Engineer: What surface does the binder cover on this target, a putative CDGSH iron sulfur domain-containing protein from Deuterostomia?
The target sequence is MKICGSGKVNHKIDKHEAKVVTKIDIEDLGDVTAFCRCWQSAKFPLCDGTHNKHNKDCGDNVGPLLMNRRTDTS
The starting antibody Fv is VH: EVQLVESGGGLVQPGGSLRLSCAASGFTSKFNFSHWVRQAPGKGLEWVASIFLYRGETSYADSVKGRFTISADTSKNTAYLQMNSLRAEDTAVYYCARSDLILLSDFVTDYFQYWGQGTLVTVSS VL: DIQMTQSPSSLSASVGDRVTITCRASQSIYNRLAWYQQKPGKAPKLLIYSASNLQSGVPSRFSGSRSGTDFTLTISSLQPEDFATYYCQQNFSYTETFGQGTKVEIK

In silico complex, binder last:
């Protein structure tokens, strides 16, 4: 089944769970990272760039959530 | 300084089991991947398995699925490869590898920046 | 799985020669390719990441490029310490794969 237009958002991540919830403690984050919002990353919950293929294949505009820790070094 | 040290290699008969360890130092974040890569004598590199240390999600090469299990103890900063039902073709030097995550524009990637010295596994009758 | 076809399997060259090694992916992997150097008895060393980015501490005579699914590692002026086997590696999919390697021998 093709993903585009199927009506589902999550096609492959933890399909054995009733609901997929990812918990991340803020202390565990580095200064900059990117989180998946396309639900197709091979490195979920991290964004691995798969949204670019998804957008091209489906005519969509999904991007990651970027997380920055501001530093007082500038 | 980042260091990776493999251990647990040795001689084992076909059908046997071994457990490899990869002790890491210089890494403090479990928001990272640990990998195993092997190299048979006179042959090229073959990726074996990976684990996302933060969530424990794993991936395996088809050649080892169902026989090998990668795991980690983040409190000890150590990854493991449990190898069961060993075959002659599993004979190889086994390396562990890790990297810092690299943000490229709007996604992260993980290349094998750090490698251990390797540990030899010989499967022979 | 994505297959990486590396050529040549071996080559001999003289110090100072320009050396080119190619790697072809069986499907598009964008720029998700790395190059590694391995000397006998040693672990591999990362040279190039994301097709063309030089890893810290790697001499500038090494470079990488991409044209579609074809990737090239170039050594602009071969040095005696460049005797080694070179591998490409894709990390576009969750099943990562290496090319079969290219052994570079210095005459």

Analyst: Mostly loops, with adjoining strands and short helical stretches. Structures and binding effects here are computed, not measured, and may be mistaken. Numbering runs sequentially along each chain.

Engineer: The start has no reliable pose, so its contacts are unknown. What's the verdict on VH p.Arg55Pro/p.Thr109Ser, in CDR-H2 and CDR-H3?

Analyst: Unfavourable, with weaker predicted binding. The pose remains uncertain, so contacts offer no explanation.

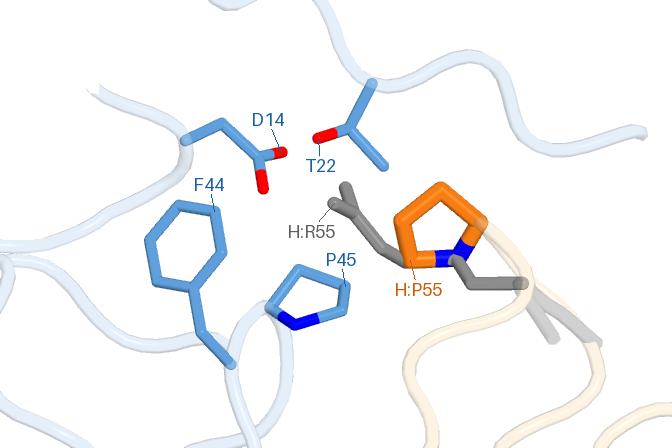
VH p.Arg55Pro near target Asp14, Thr22, Phe44 and Pro45, with old side chains gray, new ones orange and target residues blue. The close-ups each come from a single predicted structure, whose polar contacts are dashed; the text counts only contacts that most of the models share.

Engineer: What does VH p.Asp110Ala, also in CDR-H3 and without known contacts, do to predicted affinity?

Analyst: Leaves it about the same, as modelled here. With no settled pose either way, we keep the parent sequence.

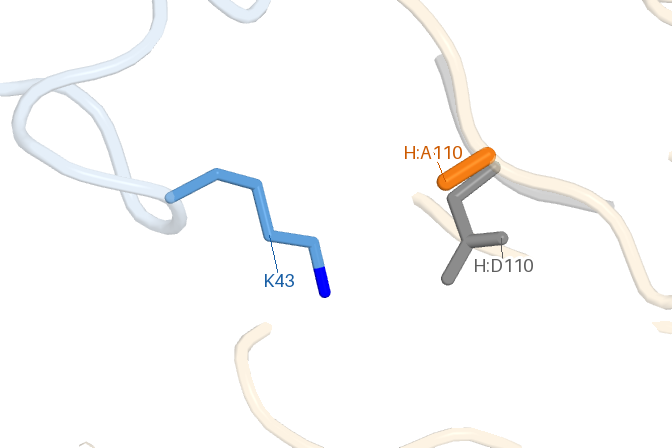
VH p.Asp110Ala near target Lys43.

Engineer: Would VH p.Phe52Tyr/p.Val108His, in CDR-H2 and CDR-H3, be predicted to bind more weakly or more strongly? Again the old contacts are unknown.

Analyst: More strongly, by prediction, and it becomes the parent sequence. A credible pose appears. VH Tyr52 lies against target Lys43 and hydrogen-bonds to the backbone of Lys43 and Phe44. VH His108 meets target Thr33, Ala34 and Leu46, bonds to Ala34's backbone, and pairs backbones with Cys47. Both new side chains offer polar groups that probably suit exposed backbone, though neither can take sole credit.

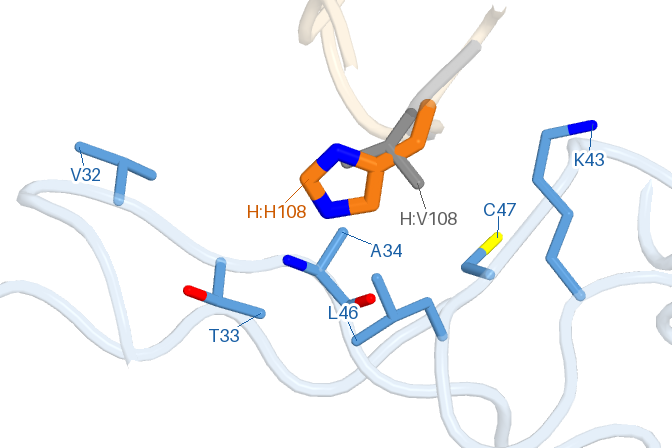
VH p.Val108His near target Thr33, Ala34, Leu46 and Cys47.

Engineer: Beside that histidine, VH Phe107 covers target Cys47, Asp48 and Gly49. Is VH p.Phe107Tyr/p.His108Tyr expected to be worse at binding?

Analyst: No, it is predicted to be better, and both mutations stay. VH Tyr107 covers the same stretch. VH Tyr108 keeps the hydrogen bonds and the packing with target Ala34 and Leu46, but leaves Thr33, while VH Phe31 leaves target Pro45. Larger side chains may fit more snugly, but the contacts show no clear gain.

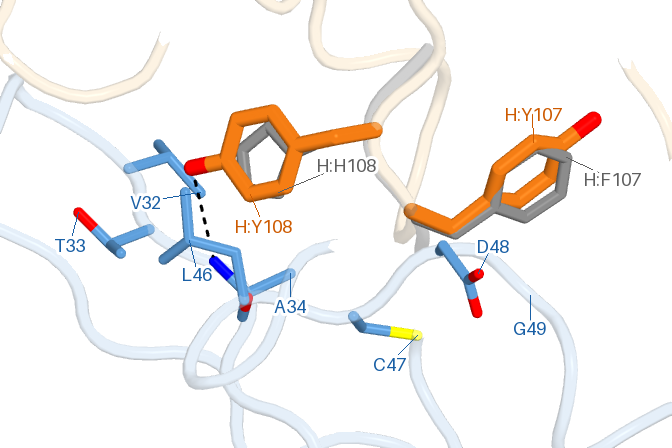
VH p.Phe107Tyr/p.His108Tyr near target Ala34, Leu46, Cys47, Asp48 and Gly49.

Engineer: VH Tyr52 rests on target Lys43 and bonds to its backbone. Is VH p.Tyr52Glu predicted to bind less well?

Analyst: Yes, far less well in the prediction, with no dependable pose. Glutamate could in principle pair with lysine, but this spot seems to need tyrosine's ring and hydroxyl.

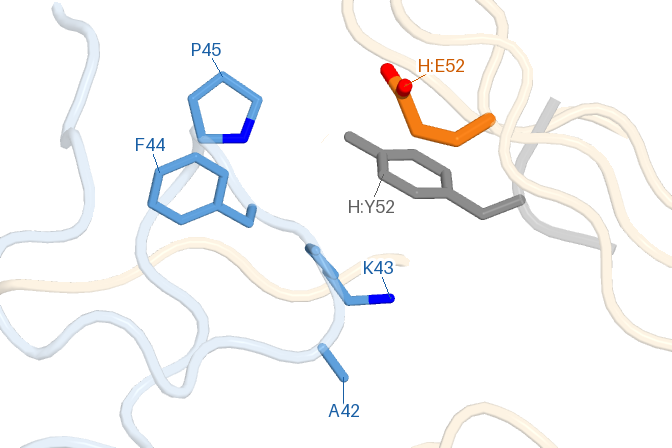
VH p.Tyr52Glu near target Ala42, Lys43, Phe44 and Pro45.

Engineer: VH Phe33, in CDR-H1, also leans on target Lys43. What's the verdict on VH p.Phe33Leu/p.Tyr52Glu?

Analyst: Very unfavourable: predicted binding falls steeply and the pose is again uncertain. The glutamate does that alone, so we learn only that leucine fails to rescue it.

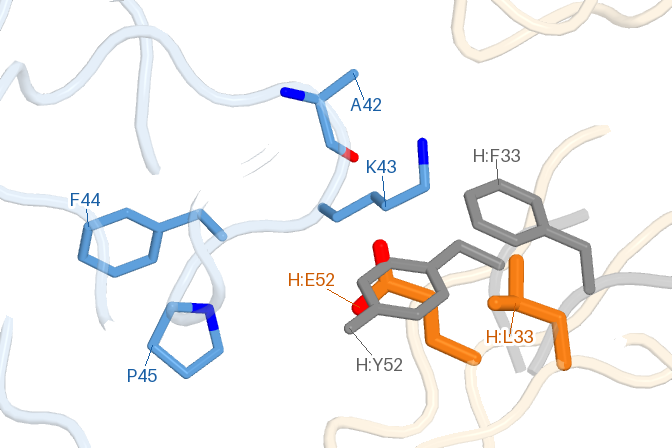
VH p.Phe33Leu/p.Tyr52Glu near target Ala42, Lys43, Phe44 and Pro45.

Engineer: What does VH p.Tyr108His with VL p.Arg32Tyr/p.Tyr94Leu do to computed affinity? VH Tyr108 holds target Ala34, Leu46 and Cys47. VL Arg32, in CDR-L1, bonds to target Asp48's backbone near the like-charged Lys43. VL Tyr94, in CDR-L3, touches target Ala42 and Lys12, hydrogen-bonding to the latter.

Analyst: Reduces it, by prediction. VH His108 resumes its earlier contacts, and VL Tyr32 keeps the backbone bond without the repulsion. VL Leu94, lacking a hydroxyl, retains only target Ala42. Losing Lys12 or shrinking the VH ring could be responsible.

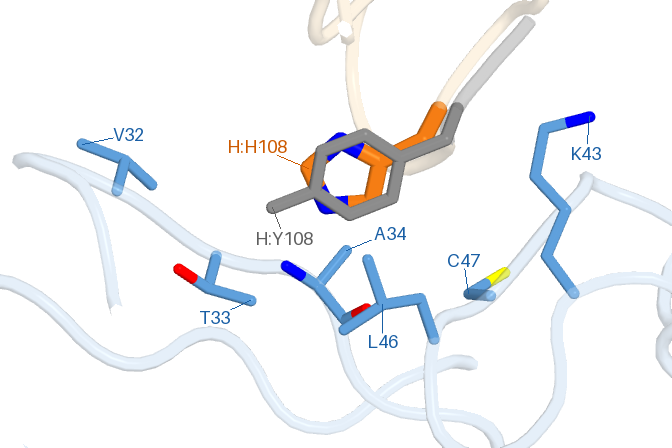
VH p.Tyr108His near target Thr33, Ala34, Leu46 and Cys47.

Engineer: VH Phe33 and CDR-H3's Leu101 sit against target Lys43, which VH Thr109 only grazes. Would VH p.Phe33Tyr/p.Leu101Phe/p.Thr109Gln be expected to bind more weakly or more strongly?

Analyst: More strongly, the predictions suggest, giving a new parent sequence. All keep their contact with target Lys43. VH Tyr33 adds a hydrogen bond to target Ala42's backbone, and VH Phe101 reaches target Leu46. VH Phe31 regains target Pro45, and VH Tyr108 meets Lys43. Fuller packing around the lysine's hydrocarbon stem and the leucine plausibly helps, though this round cannot separate the mutations.

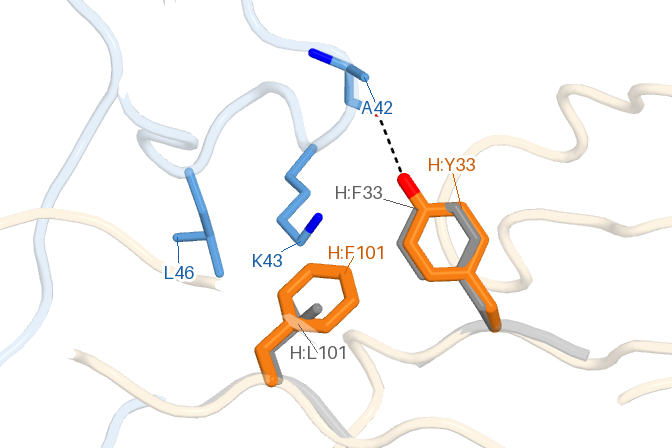
VH p.Phe33Tyr/p.Leu101Phe near target Ala42, Lys43 and Leu46.

Engineer: VL Phe92, in CDR-L3, has no lasting target contact. Is VL p.Phe92Tyr modelled as worse at binding?

Analyst: No, it is predicted to be equivalent. The added hydroxyl finds no steady partner on the target, and the parent sequence stands.

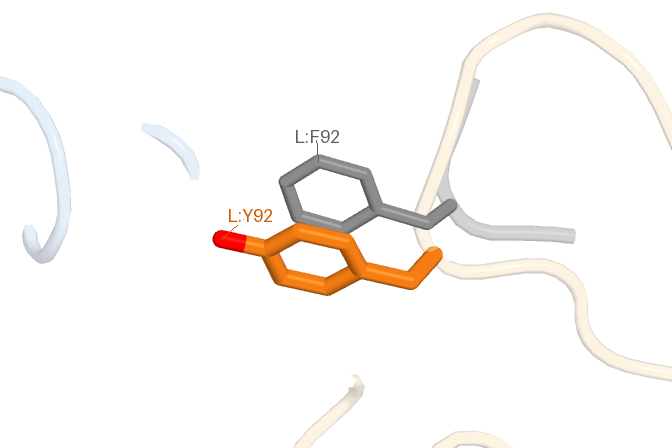
VL p.Phe92Tyr, with no target residue close enough to draw.

Engineer: In CDR-H1, VH Phe31 covers target Pro45 and Leu46. VH Leu103, in CDR-H3, touches target Val32, and VL Arg32 bonds to target Asp48's backbone. Is VH p.Phe31Asn/p.Leu103Met with VL p.Arg32Lys expected to bind less well?

Analyst: Yes, modelled binding is much weaker, with no trustworthy pose. Small, polar asparagine on a hydrophobic patch is my main suspect, but the other mutations may contribute.

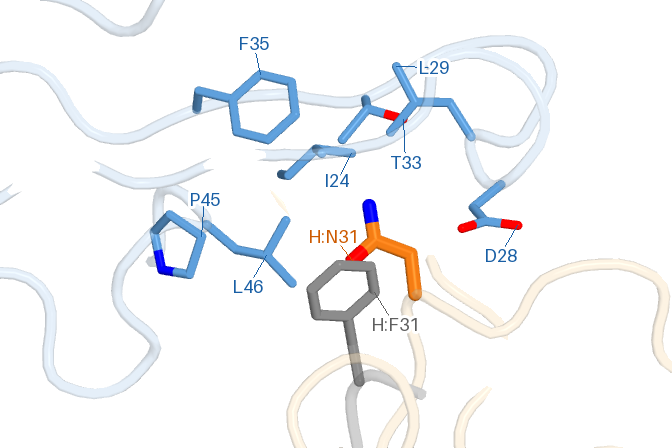
VH p.Phe31Asn near target Leu29, Pro45 and Leu46.

Engineer: VL Tyr30, in CDR-L1, makes no steady target contact. What's the verdict on VL p.Tyr30Asp?

Analyst: Favourable: predicted binding improves, and it joins the parent sequence. The aspartate makes no steady contact either, so contacts don't explain the gain. An effect on loop shape or overall charge is only a guess.

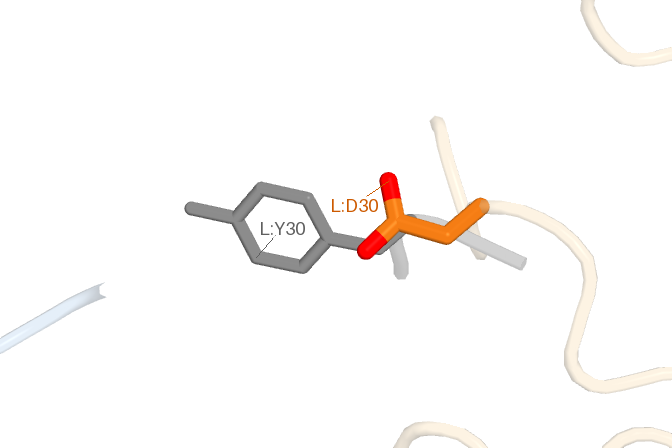
VL p.Tyr30Asp, with no target residue close enough to draw.

Engineer: VH Tyr107 covers target Cys47 through Gly49, and VH Tyr108 engages target Ala34, Lys43, Leu46 and Cys47. What does VH p.Tyr107Asp/p.Tyr108Arg do to modelled affinity?

Analyst: Reduces it sharply in the prediction, leaving no reliable pose. Charge may be the problem: aspartate would approach target Asp48, and arginine would enter a largely hydrophobic site beside target Lys43.

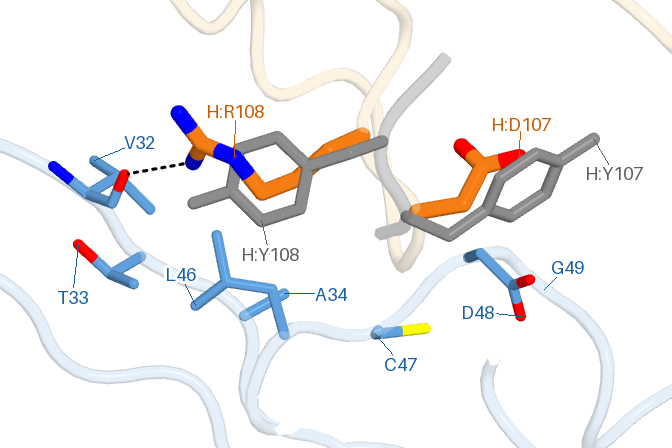
VH p.Tyr107Asp/p.Tyr108Arg near target Ala34, Leu46, Cys47 and Asp48.

Engineer: VH Phe101 shares target Lys43 and Leu46 with that same Tyr108. Would VH p.Phe101Leu/p.Tyr108Val be predicted to bind more weakly or more strongly?

Analyst: Much more weakly, as computed. VH Leu101 loses target Leu46. VH Val108 keeps target Lys43, Leu46 and the backbone pairing with Cys47, but loses Ala34 entirely. The smaller side chains probably underfill the site, and valine's cannot hydrogen-bond.

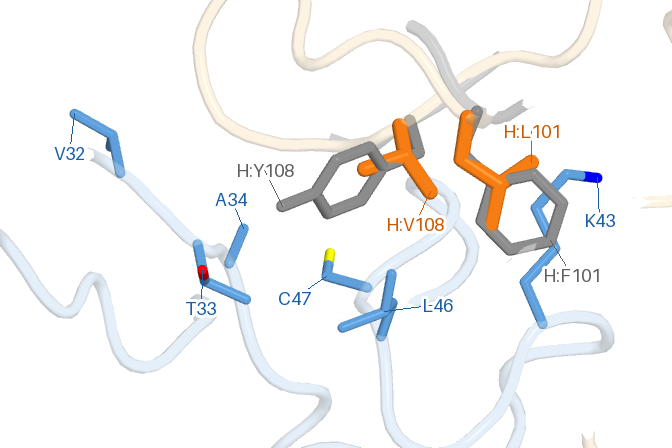
VH p.Phe101Leu/p.Tyr108Val near target Ala34, Lys43, Leu46 and Cys47.

Engineer: Staying with the phenylalanine against target Lys43 and Leu46, is VH p.Phe101Trp expected to be worse at binding?

Analyst: Yes, it is predicted to be worse. Tryptophan only brushes target Asp28, Gly30 and Leu46. VH Tyr33 and Asp110 stop packing against target Lys43, although VH Phe31 gains a backbone hydrogen bond there and VH Tyr108 bonds to target Val32's backbone. The larger ring seems to fit poorly and disturb its neighbours.

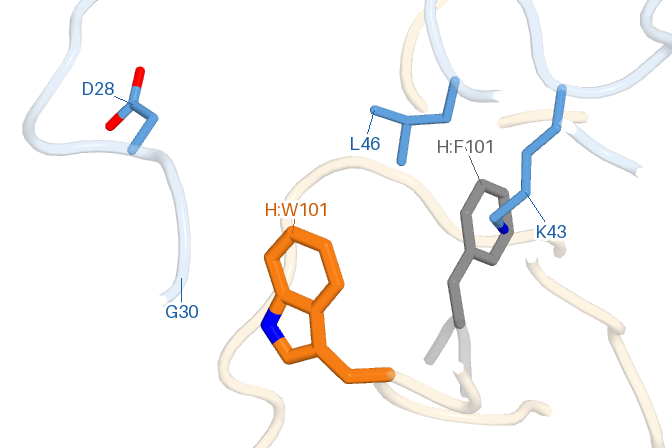
VH p.Phe101Trp near target Asp28, Gly30, Lys43 and Leu46.

Engineer: VH Tyr54, in CDR-H2, rests on target Pro45, and VH Tyr107 on target Cys47 through Gly49. Is VH p.Tyr54Phe/p.Tyr107Thr computed to bind less well?

Analyst: No, about as well by prediction, so the parent sequence stays. Both keep their contacts, VH Phe54 adds target Thr22, and VH Arg55 gains target Ile13. Unless the effects cancel, neither the first tyrosine's hydroxyl nor the second's ring seems essential.

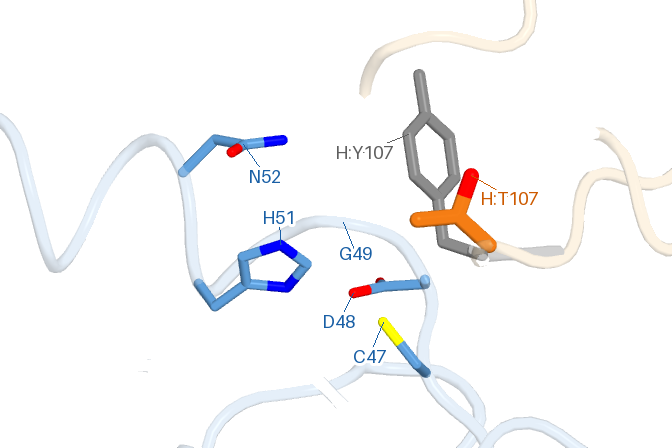
VH p.Tyr107Thr near target Cys47, Asp48 and Gly49.

Engineer: VH Lys30, in CDR-H1, forms a salt bridge with target Asp28, as VH Asp110 does with target Lys43. What's the verdict on VH p.Lys30Tyr/p.Asp110Trp?

Analyst: Very unfavourable, with far weaker predicted binding. The rings touch the same partners, but the salt bridges vanish and VH Tyr108 loses target Lys43. Bulk apparently cannot replace charge pairing. Alanine at VH 110 was neutral earlier, but in a design without a settled pose.

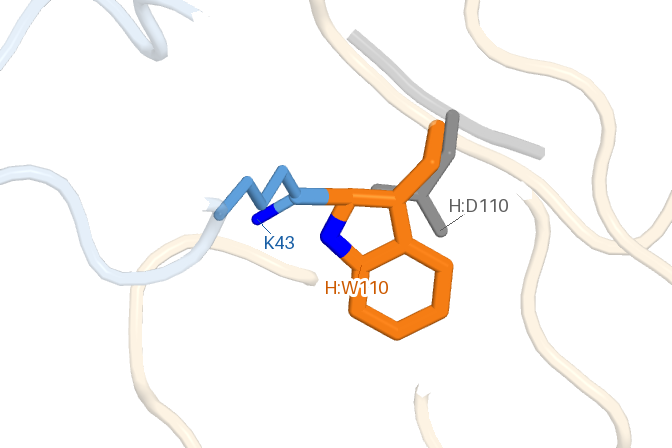
VH p.Asp110Trp near target Lys43.

Engineer: Which design comes out best overall?

Analyst: The one carrying VH p.Phe33Tyr/p.Phe52Tyr/p.Leu101Phe/p.Phe107Tyr/p.Val108Tyr/p.Thr109Gln and VL p.Tyr30Asp. Its modelled interface is confident, and its predicted binding far exceeds the start's.
Its sequence is VH: EVQLVESGGGLVQPGGSLRLSCAASGFTSKFNYSHWVRQAPGKGLEWVASIYLYRGETSYADSVKGRFTISADTSKNTAYLQMNSLRAEDTAVYYCARSDFILLSDYYQDYFQYWGQGTLVTVSS VL: DIQMTQSPSSLSASVGDRVTITCRASQSIDNRLAWYQQKPGKAPKLLIYSASNLQSGVPSRFSGSRSGTDFTLTISSLQPEDFATYYCQQNFSYTETFGQGTKVEIK

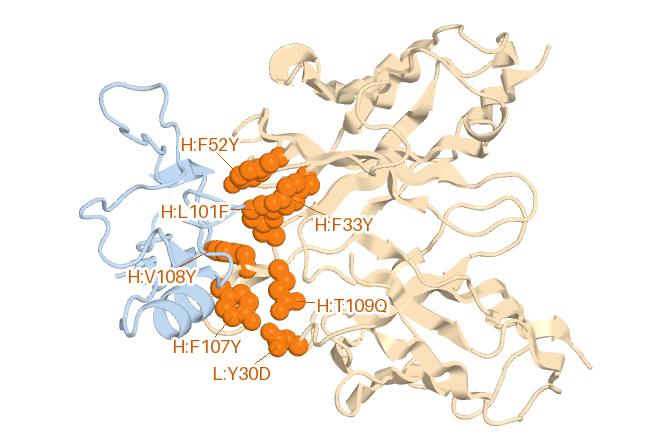
The whole final complex, target pale blue and binder pale orange, with side chains that differ from the start as orange spheres.

Engineer: What does this target want from a binder?

Analyst: The predictions favor aromatic rings around the target loop from Lys43 to Leu46, supplied by VH Phe31, Tyr33, Tyr52, Tyr54, Phe101 and Tyr108. Tyrosine suits VH 52 and 108, where it both packs and reaches target backbone, while phenylalanine appears the best size tried at VH 101. They also favor charge pairs: VH Lys30, Arg55 and Asp110 with target Asp28, Asp14 and Lys43, respectively. VL Asp30 helps for reasons unknown, and VH 54, VH 107 and VL 92 seem tolerant of some uncharged replacements.

They disfavor glutamate at VH 52 and tryptophan at VH 101. Less certainly, since the mutations came in groups, avoid a small polar residue at VH 31, charges at VH 107 and 108, shrinking VH 101 and 108, and trading salt bridges for bulk.